# Nanobody variants against a putative type III secretion component from Bradyrhizobium

The nanobody covers a largely helical surface of its target, a putative type III secretion component from Bradyrhizobium. Leucine, isoleucine and aromatic side chains make much of this surface hydrophobic, and several arginines and a glutamate add charge. All structures and binding outcomes described here are computed rather than measured.

Target sequence: MRGVMRKPDPSDDPPQHRSGPIVGSDQRDLLCALAYVYVACGQCRRALALLRLVVRARPDDVEAIRIMAYAHLANKDGAAALAAIDRLDDLDTNPASEAPLLLLRSHALRLEGQMADARRRFDQFVVARSHGGRE

Starting nanobody: EVQLLESGGGLVQPGGSLRLSCAASGFTSVFYYEYWVRQAPGKGPEWVSTIIPGIGPTYYADSVKGRFTISRDNSKNTLYLQMNSLRAEDTAVYYCAKDDFLRPGPDTEYRGQGTLVTVSS

Numbering runs sequentially along each chain and follows no antibody scheme. Each design mutates the baseline, the best nanobody so far, and is compared with it.

## 1. Tyr33Trp

When Tyr33Trp is introduced, the predicted complex is about as tight as before. In CDR1, tyrosine rests against target Pro100, Leu103 and Phe125. Tryptophan keeps Leu103 but trades the others for target Tyr70, Leu73, Leu104 and His107, apparently an even exchange. The starting nanobody remains the baseline.

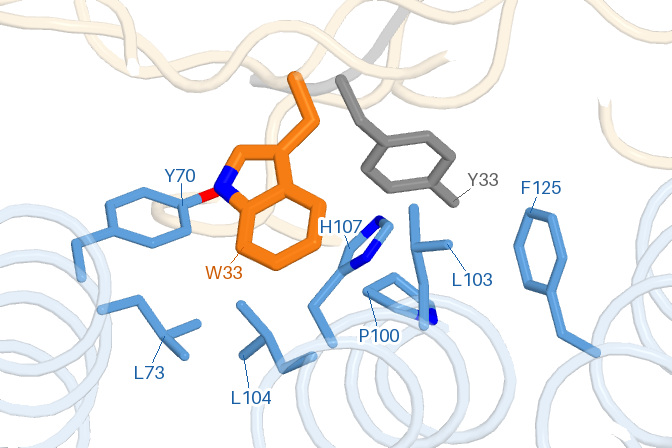
Tyr33Trp near target Tyr70, Leu103 and Phe125, with the old side chain gray, the new one orange and target residues blue. Dashes in these pictures mark polar contacts in a single prediction; a bond that most other predictions lack is treated as absent in the text.

## 2. Thr28Tyr + Ile55Asn

Thr28Tyr + Ile55Asn leaves predicted binding essentially unchanged. In CDR1, Thr28 only grazes target Tyr36, while in CDR2, Ile55 lies against target Tyr70, Leu73, Ala74 and His107. Neither replacement holds a lasting contact, and the contacts do not explain why this loss is tolerated. Neither mutation is kept.

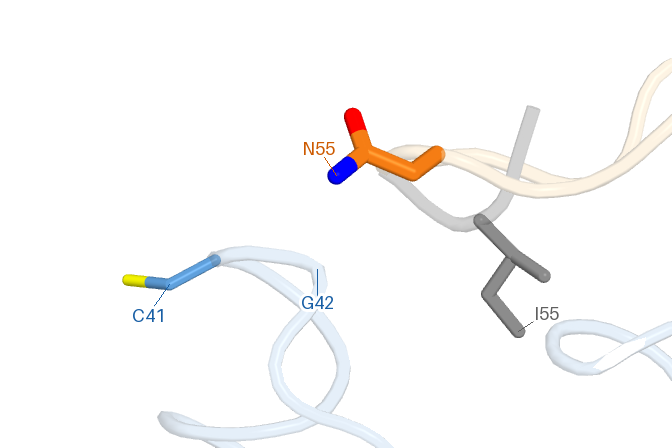
Ile55Asn near target Cys41 and Gly42, with the old binder superimposed on the new pose.

## 3. Ile55Thr

The predicted outcome of Ile55Thr for engagement of the target is no appreciable change. The smaller, more polar threonine also gives up the patch around target Leu73, suggesting that isoleucine draws little net benefit from it. The baseline stands.

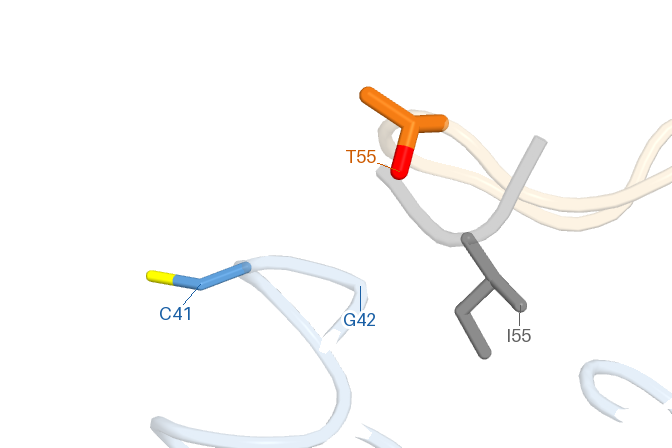
Ile55Thr near target Cys41 and Gly42, with the old binder superimposed on the new pose.

## 4. Ile52Leu

With Ile52Leu, the modelled complex is of similar strength. This CDR2 side chain stays on target Leu103 and exchanges target Tyr70 for Leu104 and His107. The two isomers may bury comparable surface, and isoleucine is retained.

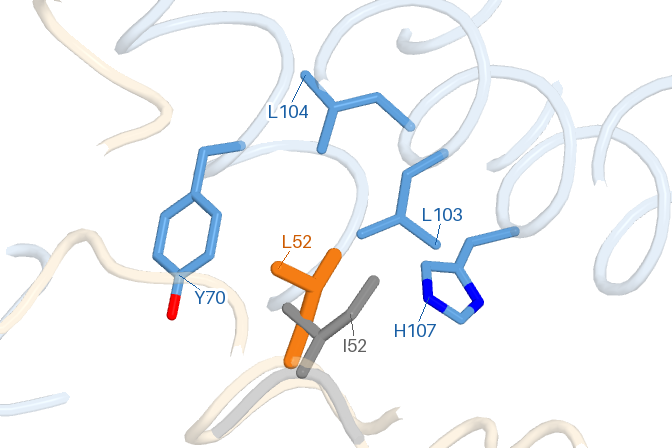
Ile52Leu with target Tyr70, Leu103, Leu104 and His107.

## 5. Ser29Lys + Leu102Phe

Ser29Lys + Leu102Phe leaves computed binding about the same. In CDR1, lysine loses serine's faint contact with target Tyr36. In CDR3, Leu102 meets target Glu63 and Ile67 and has a backbone hydrogen bond to Arg66, whereas phenylalanine spreads over target Tyr36, Arg66, Ile67 and Tyr70. The pose shifts, and binder Pro104 leaves target Arg66, Ala96 and Ser97, perhaps offsetting the new packing. The pair is set aside.

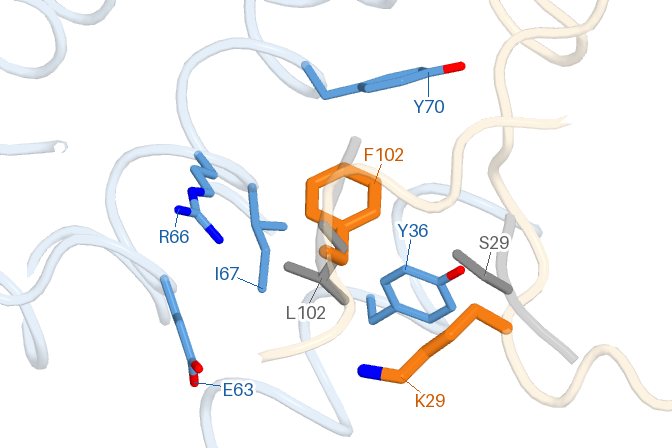
Ser29Lys + Leu102Phe with target Tyr36, Glu63, Arg66, Ile67 and Tyr70.

## 6. Leu102Val

The outcome of Leu102Val is a large predicted improvement in engagement. Valine preserves leucine's contacts, including the backbone hydrogen bond, and also packs against target Arg66. Elsewhere, binder Tyr35, Pro45 and Phe101 gain contacts with target Arg129, Ser130 and Leu103, respectively. The shorter, β-branched side chain may let the nanobody seat more closely. This design becomes the baseline.

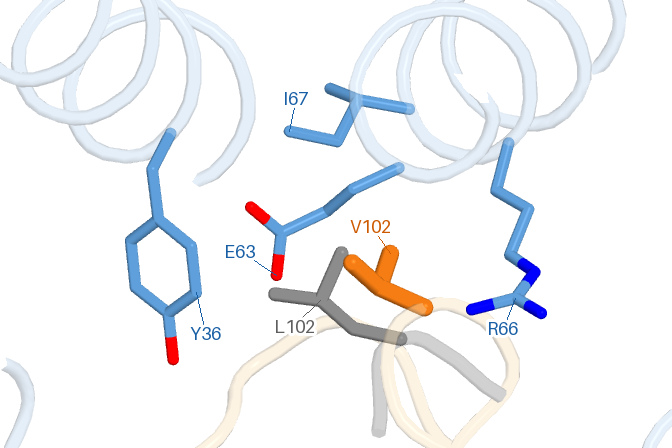
Leu102Val with target Tyr36, Glu63, Arg66 and Ile67.

## 7. Ile52Leu

When Ile52Leu is introduced alongside Val102, the predicted complex is weaker. Both isomers touch target Leu103, but binder Phe101 loses its contact with that residue. This may outweigh new polar links from binder Tyr35 and Arg103 to target Arg129 and Asp29. The same mutation is neutral in design 4, so its effect appears to depend on the background. Ile52 stays.

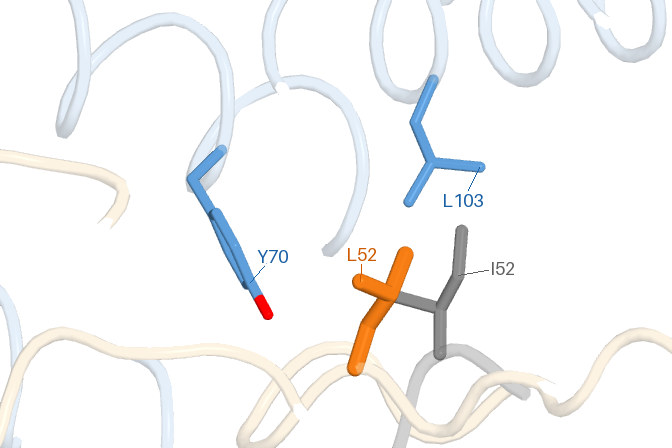
Ile52Leu with target Tyr70 and Leu103.

## 8. Ile55Leu

Ile55Leu strengthens predicted binding. Leucine meets the same target residues as isoleucine, namely Tyr70, Leu73, Ala74 and His107, so the contacts alone do not explain the gain. Branching farther from the backbone may fit this mostly nonpolar patch better. Leu55 joins Val102 in the baseline.

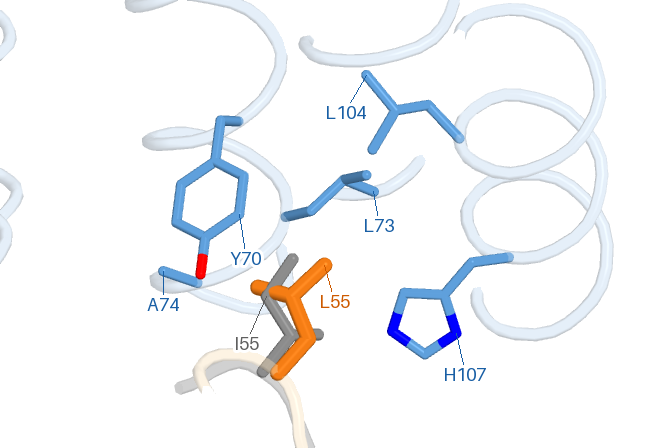
Ile55Leu with target Tyr70, Leu73, Ala74 and His107.

## 9. Phe101Val

The computed outcome of Phe101Val is little change in engagement. At this CDR3 position, valine keeps target Tyr70, Pro100 and Leu104 but no longer reaches Leu103. Binder Thr50 picks up that leucine and binder Phe31 gains target Ala40, which may compensate. The baseline keeps Phe101.

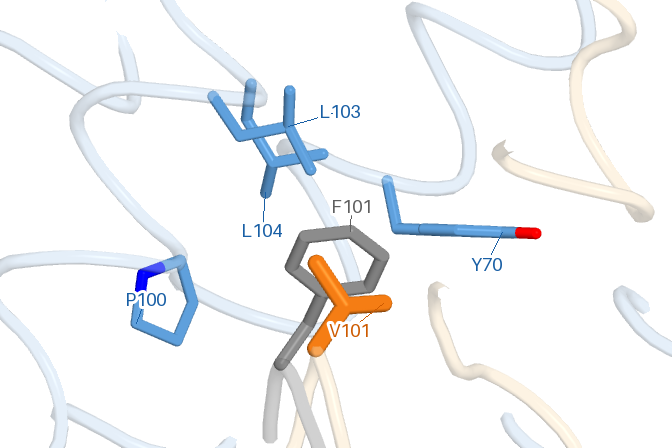
Phe101Val with target Tyr70, Pro100, Leu103 and Leu104.

## 10. Pro57Ala

When Pro57Ala is introduced, the modelled complex is about equally tight. Proline in CDR2 leans on target His107, which alanine scarcely reaches. Binder Tyr59 gains a hydrogen bond to that histidine, possibly replacing the lost packing. The baseline is unchanged.

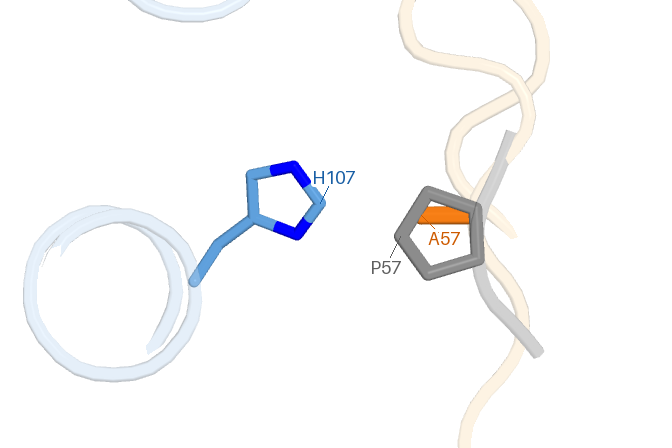
Pro57Ala beside target His107.

## 11. Asp99Gln

Asp99Gln weakens predicted binding. The CDR3 aspartate forms a salt bridge with target Arg129, whereas neutral glutamine only brushes target Pro100 and Arg129. Loss of the charge pair is the likely cause, although binder Phe101 also parts from target Leu103. Asp99 is retained.

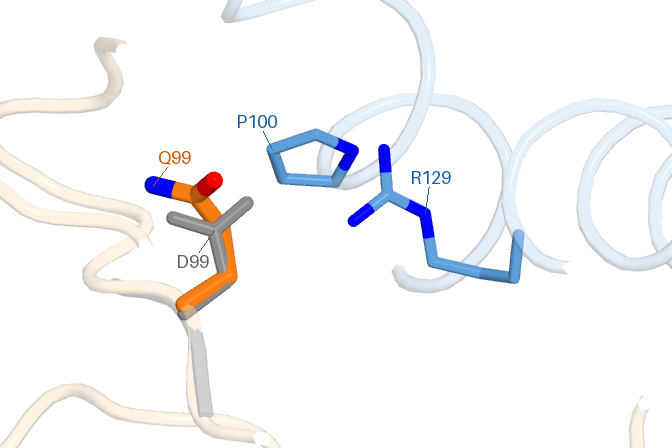
Asp99Gln with target Pro100 and Arg129.

## 12. Ser29Met

The outcome of Ser29Met is a large loss of predicted engagement. Serine lightly touches target Tyr36, and methionine finds no stable partner. The pose shifts, and binder Val30 loses its backbone hydrogen bond to target Tyr36 and its packing with Tyr36 and Ala40. New contacts, including a backbone hydrogen bond from binder Phe31 to that tyrosine, apparently fail to compensate. Ser29 stays.

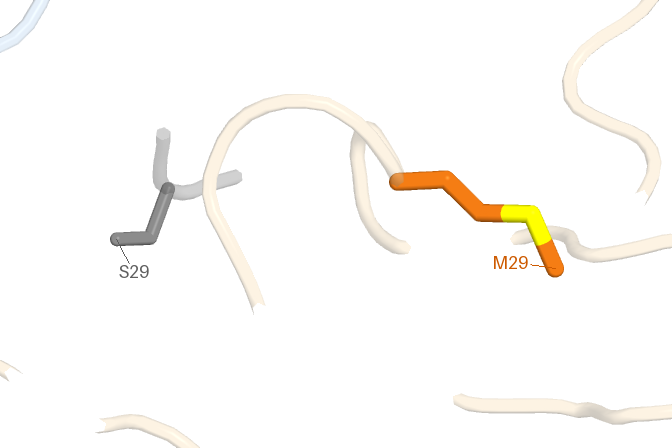
Ser29Met, with the old binder superimposed on the new pose and no target residue near enough to draw.

## 13. Leu55Tyr

When Leu55Tyr is introduced, the predicted complex is much weaker. Tyrosine abandons target Tyr70, Leu73, Ala74 and His107 for Gly42, and binder Phe101 loses target Leu103. Smaller residues vacate this patch without penalty on the starting baseline, so the cost may come partly from accommodating the bulky ring. Leu55 is kept.

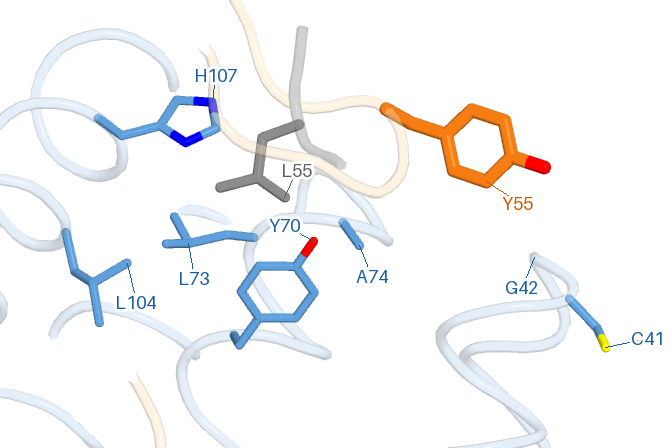
Leu55Tyr with target Gly42, Tyr70, Leu73, Ala74 and His107.

## 14. Ser29Phe

Ser29Phe weakens computed binding. Like serine, phenylalanine only skims target Tyr36, and binder Tyr59 gains a hydrogen bond to target Arg110. These contacts do not account for the decline, although a large hydrophobic group with little to bury against may suit the loop poorly. The mutation is dropped.

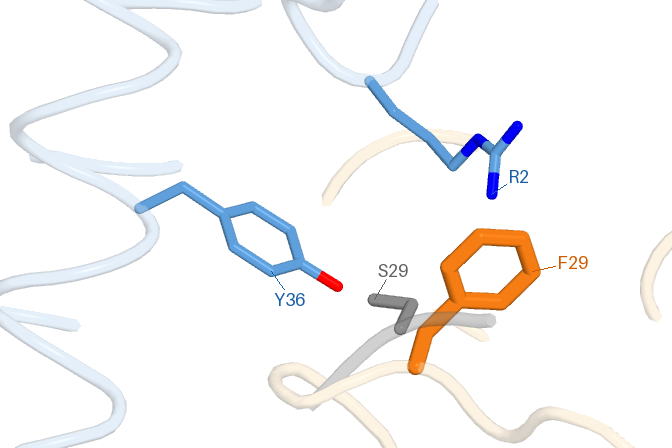
Ser29Phe with target Arg2 and Tyr36.

## 15. Pro57Ala + Pro106Glu

The predicted outcome of Pro57Ala + Pro106Glu is improved engagement. Alanine again draws back from target His107 as binder Tyr59 hydrogen bonds to it. Position 106 in CDR3 has no persistent target contact as either residue. Because Pro57Ala alone is neutral on this baseline, the gain seems to require Pro106Glu, alone or in combination, perhaps through loop flexibility or attraction to the arginine-rich surface. Both mutations enter the baseline.

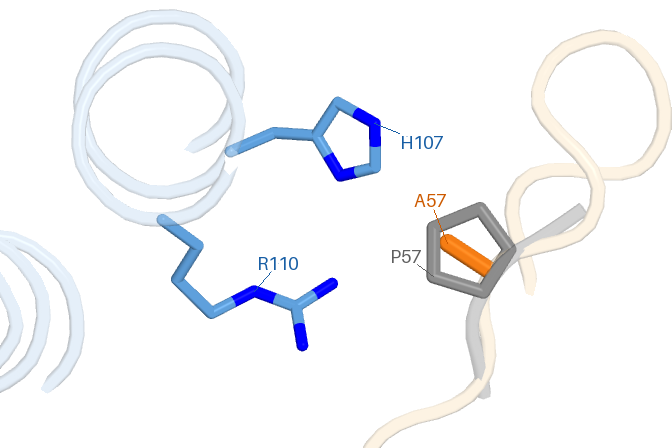
Pro57Ala with target His107 and Arg110.

## 16. Phe101Val

With Phe101Val on the updated baseline, the modelled complex is about as tight. Valine again holds target Tyr70, Pro100 and Leu104 while binder Thr50 takes up target Leu103. Binder Val30 loses its backbone hydrogen bonds to the target, and binder Thr58 gains one to target Arg110. The changes appear to balance, and Phe101 remains.

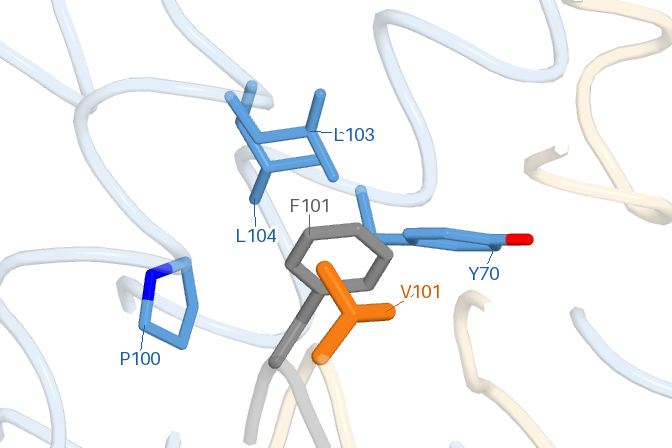
Phe101Val among target Tyr70, Pro100, Leu103 and Leu104.

## 17. Asp100Leu

Asp100Leu greatly weakens predicted binding. Aspartate makes only marginal contact with target Pro100, and leucine makes none that lasts. However, binder Phe101 loses target Leu103, and binder Val102 no longer packs against target Arg66 and Ile67. Asp100 may therefore help shape CDR3 for its neighbours, and it is retained.

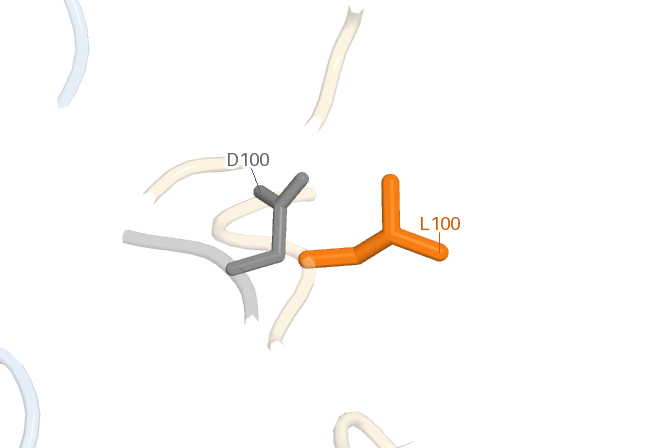
Asp100Leu, with no target residue near enough to draw.

## 18. Val102Gln

The outcome of Val102Gln is a predicted loss of engagement. Glutamine retains only target Ile67, giving up the packing with target Glu63 and Arg66 and the backbone hydrogen bond. A longer, polar side chain probably fits here less well than compact valine. The baseline stands.

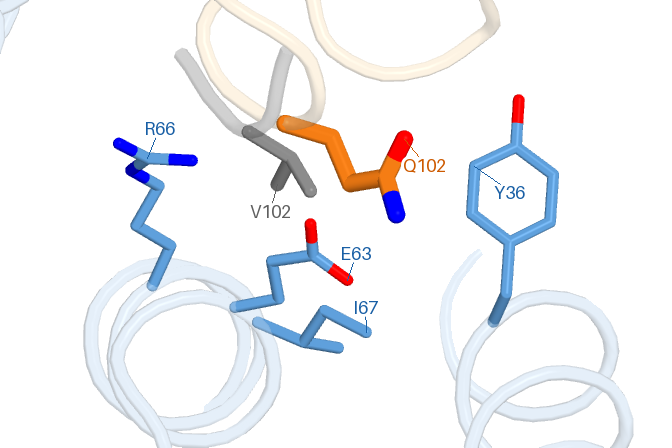
Val102Gln with target Tyr36, Glu63, Arg66 and Ile67.

## The final design and the target's preferences

The best design overall is design 15, carrying Ile55Leu + Pro57Ala + Leu102Val + Pro106Glu. It is predicted to bind far better than the starting nanobody, and its interface is modelled with confidence.

Final nanobody: EVQLLESGGGLVQPGGSLRLSCAASGFTSVFYYEYWVRQAPGKGPEWVSTIIPGLGATYYADSVKGRFTISRDNSKNTLYLQMNSLRAEDTAVYYCAKDDFVRPGEDTEYRGQGTLVTVSS

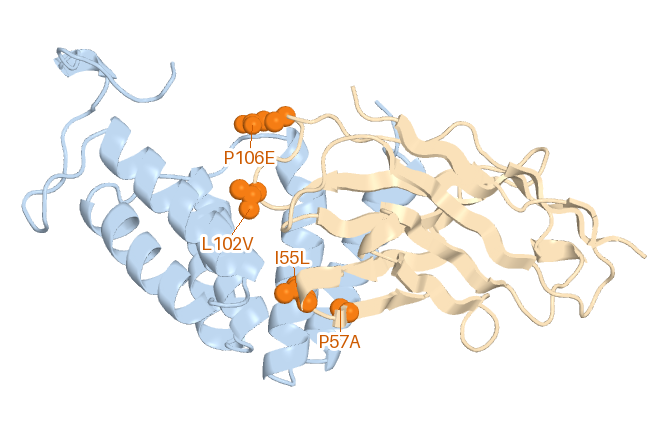
The final complex, with the target pale blue, the binder pale orange and side chains that differ from the start as orange spheres.

The predictions favor closely fitted aliphatic side chains at two binder positions: valine at 102, against target Glu63, Arg66 and Ile67, and leucine at 55, against target Tyr70, Leu73, Ala74 and His107. Binder Tyr33, Ile52, Tyr59 and Phe101 surround target Leu103, with valine also tolerated at 101, while binder Val30 and Phe31 cover target Tyr36. Charge pairs complete the modelled interface. Binder Asp99 and Glu109 meet target Arg129, binder Asp62 meets target Arg119, and binder Arg103 meets target Glu63, although only Asp99 is tested by mutation.

At binder positions with little direct contact, the predictions favor keeping Ser29 and Asp100 and pairing Ala57 with Glu106. They disfavor tyrosine at 55, glutamine at 99 or 102, leucine at 52 once Val102 is present, and large hydrophobic residues at 29 or 100.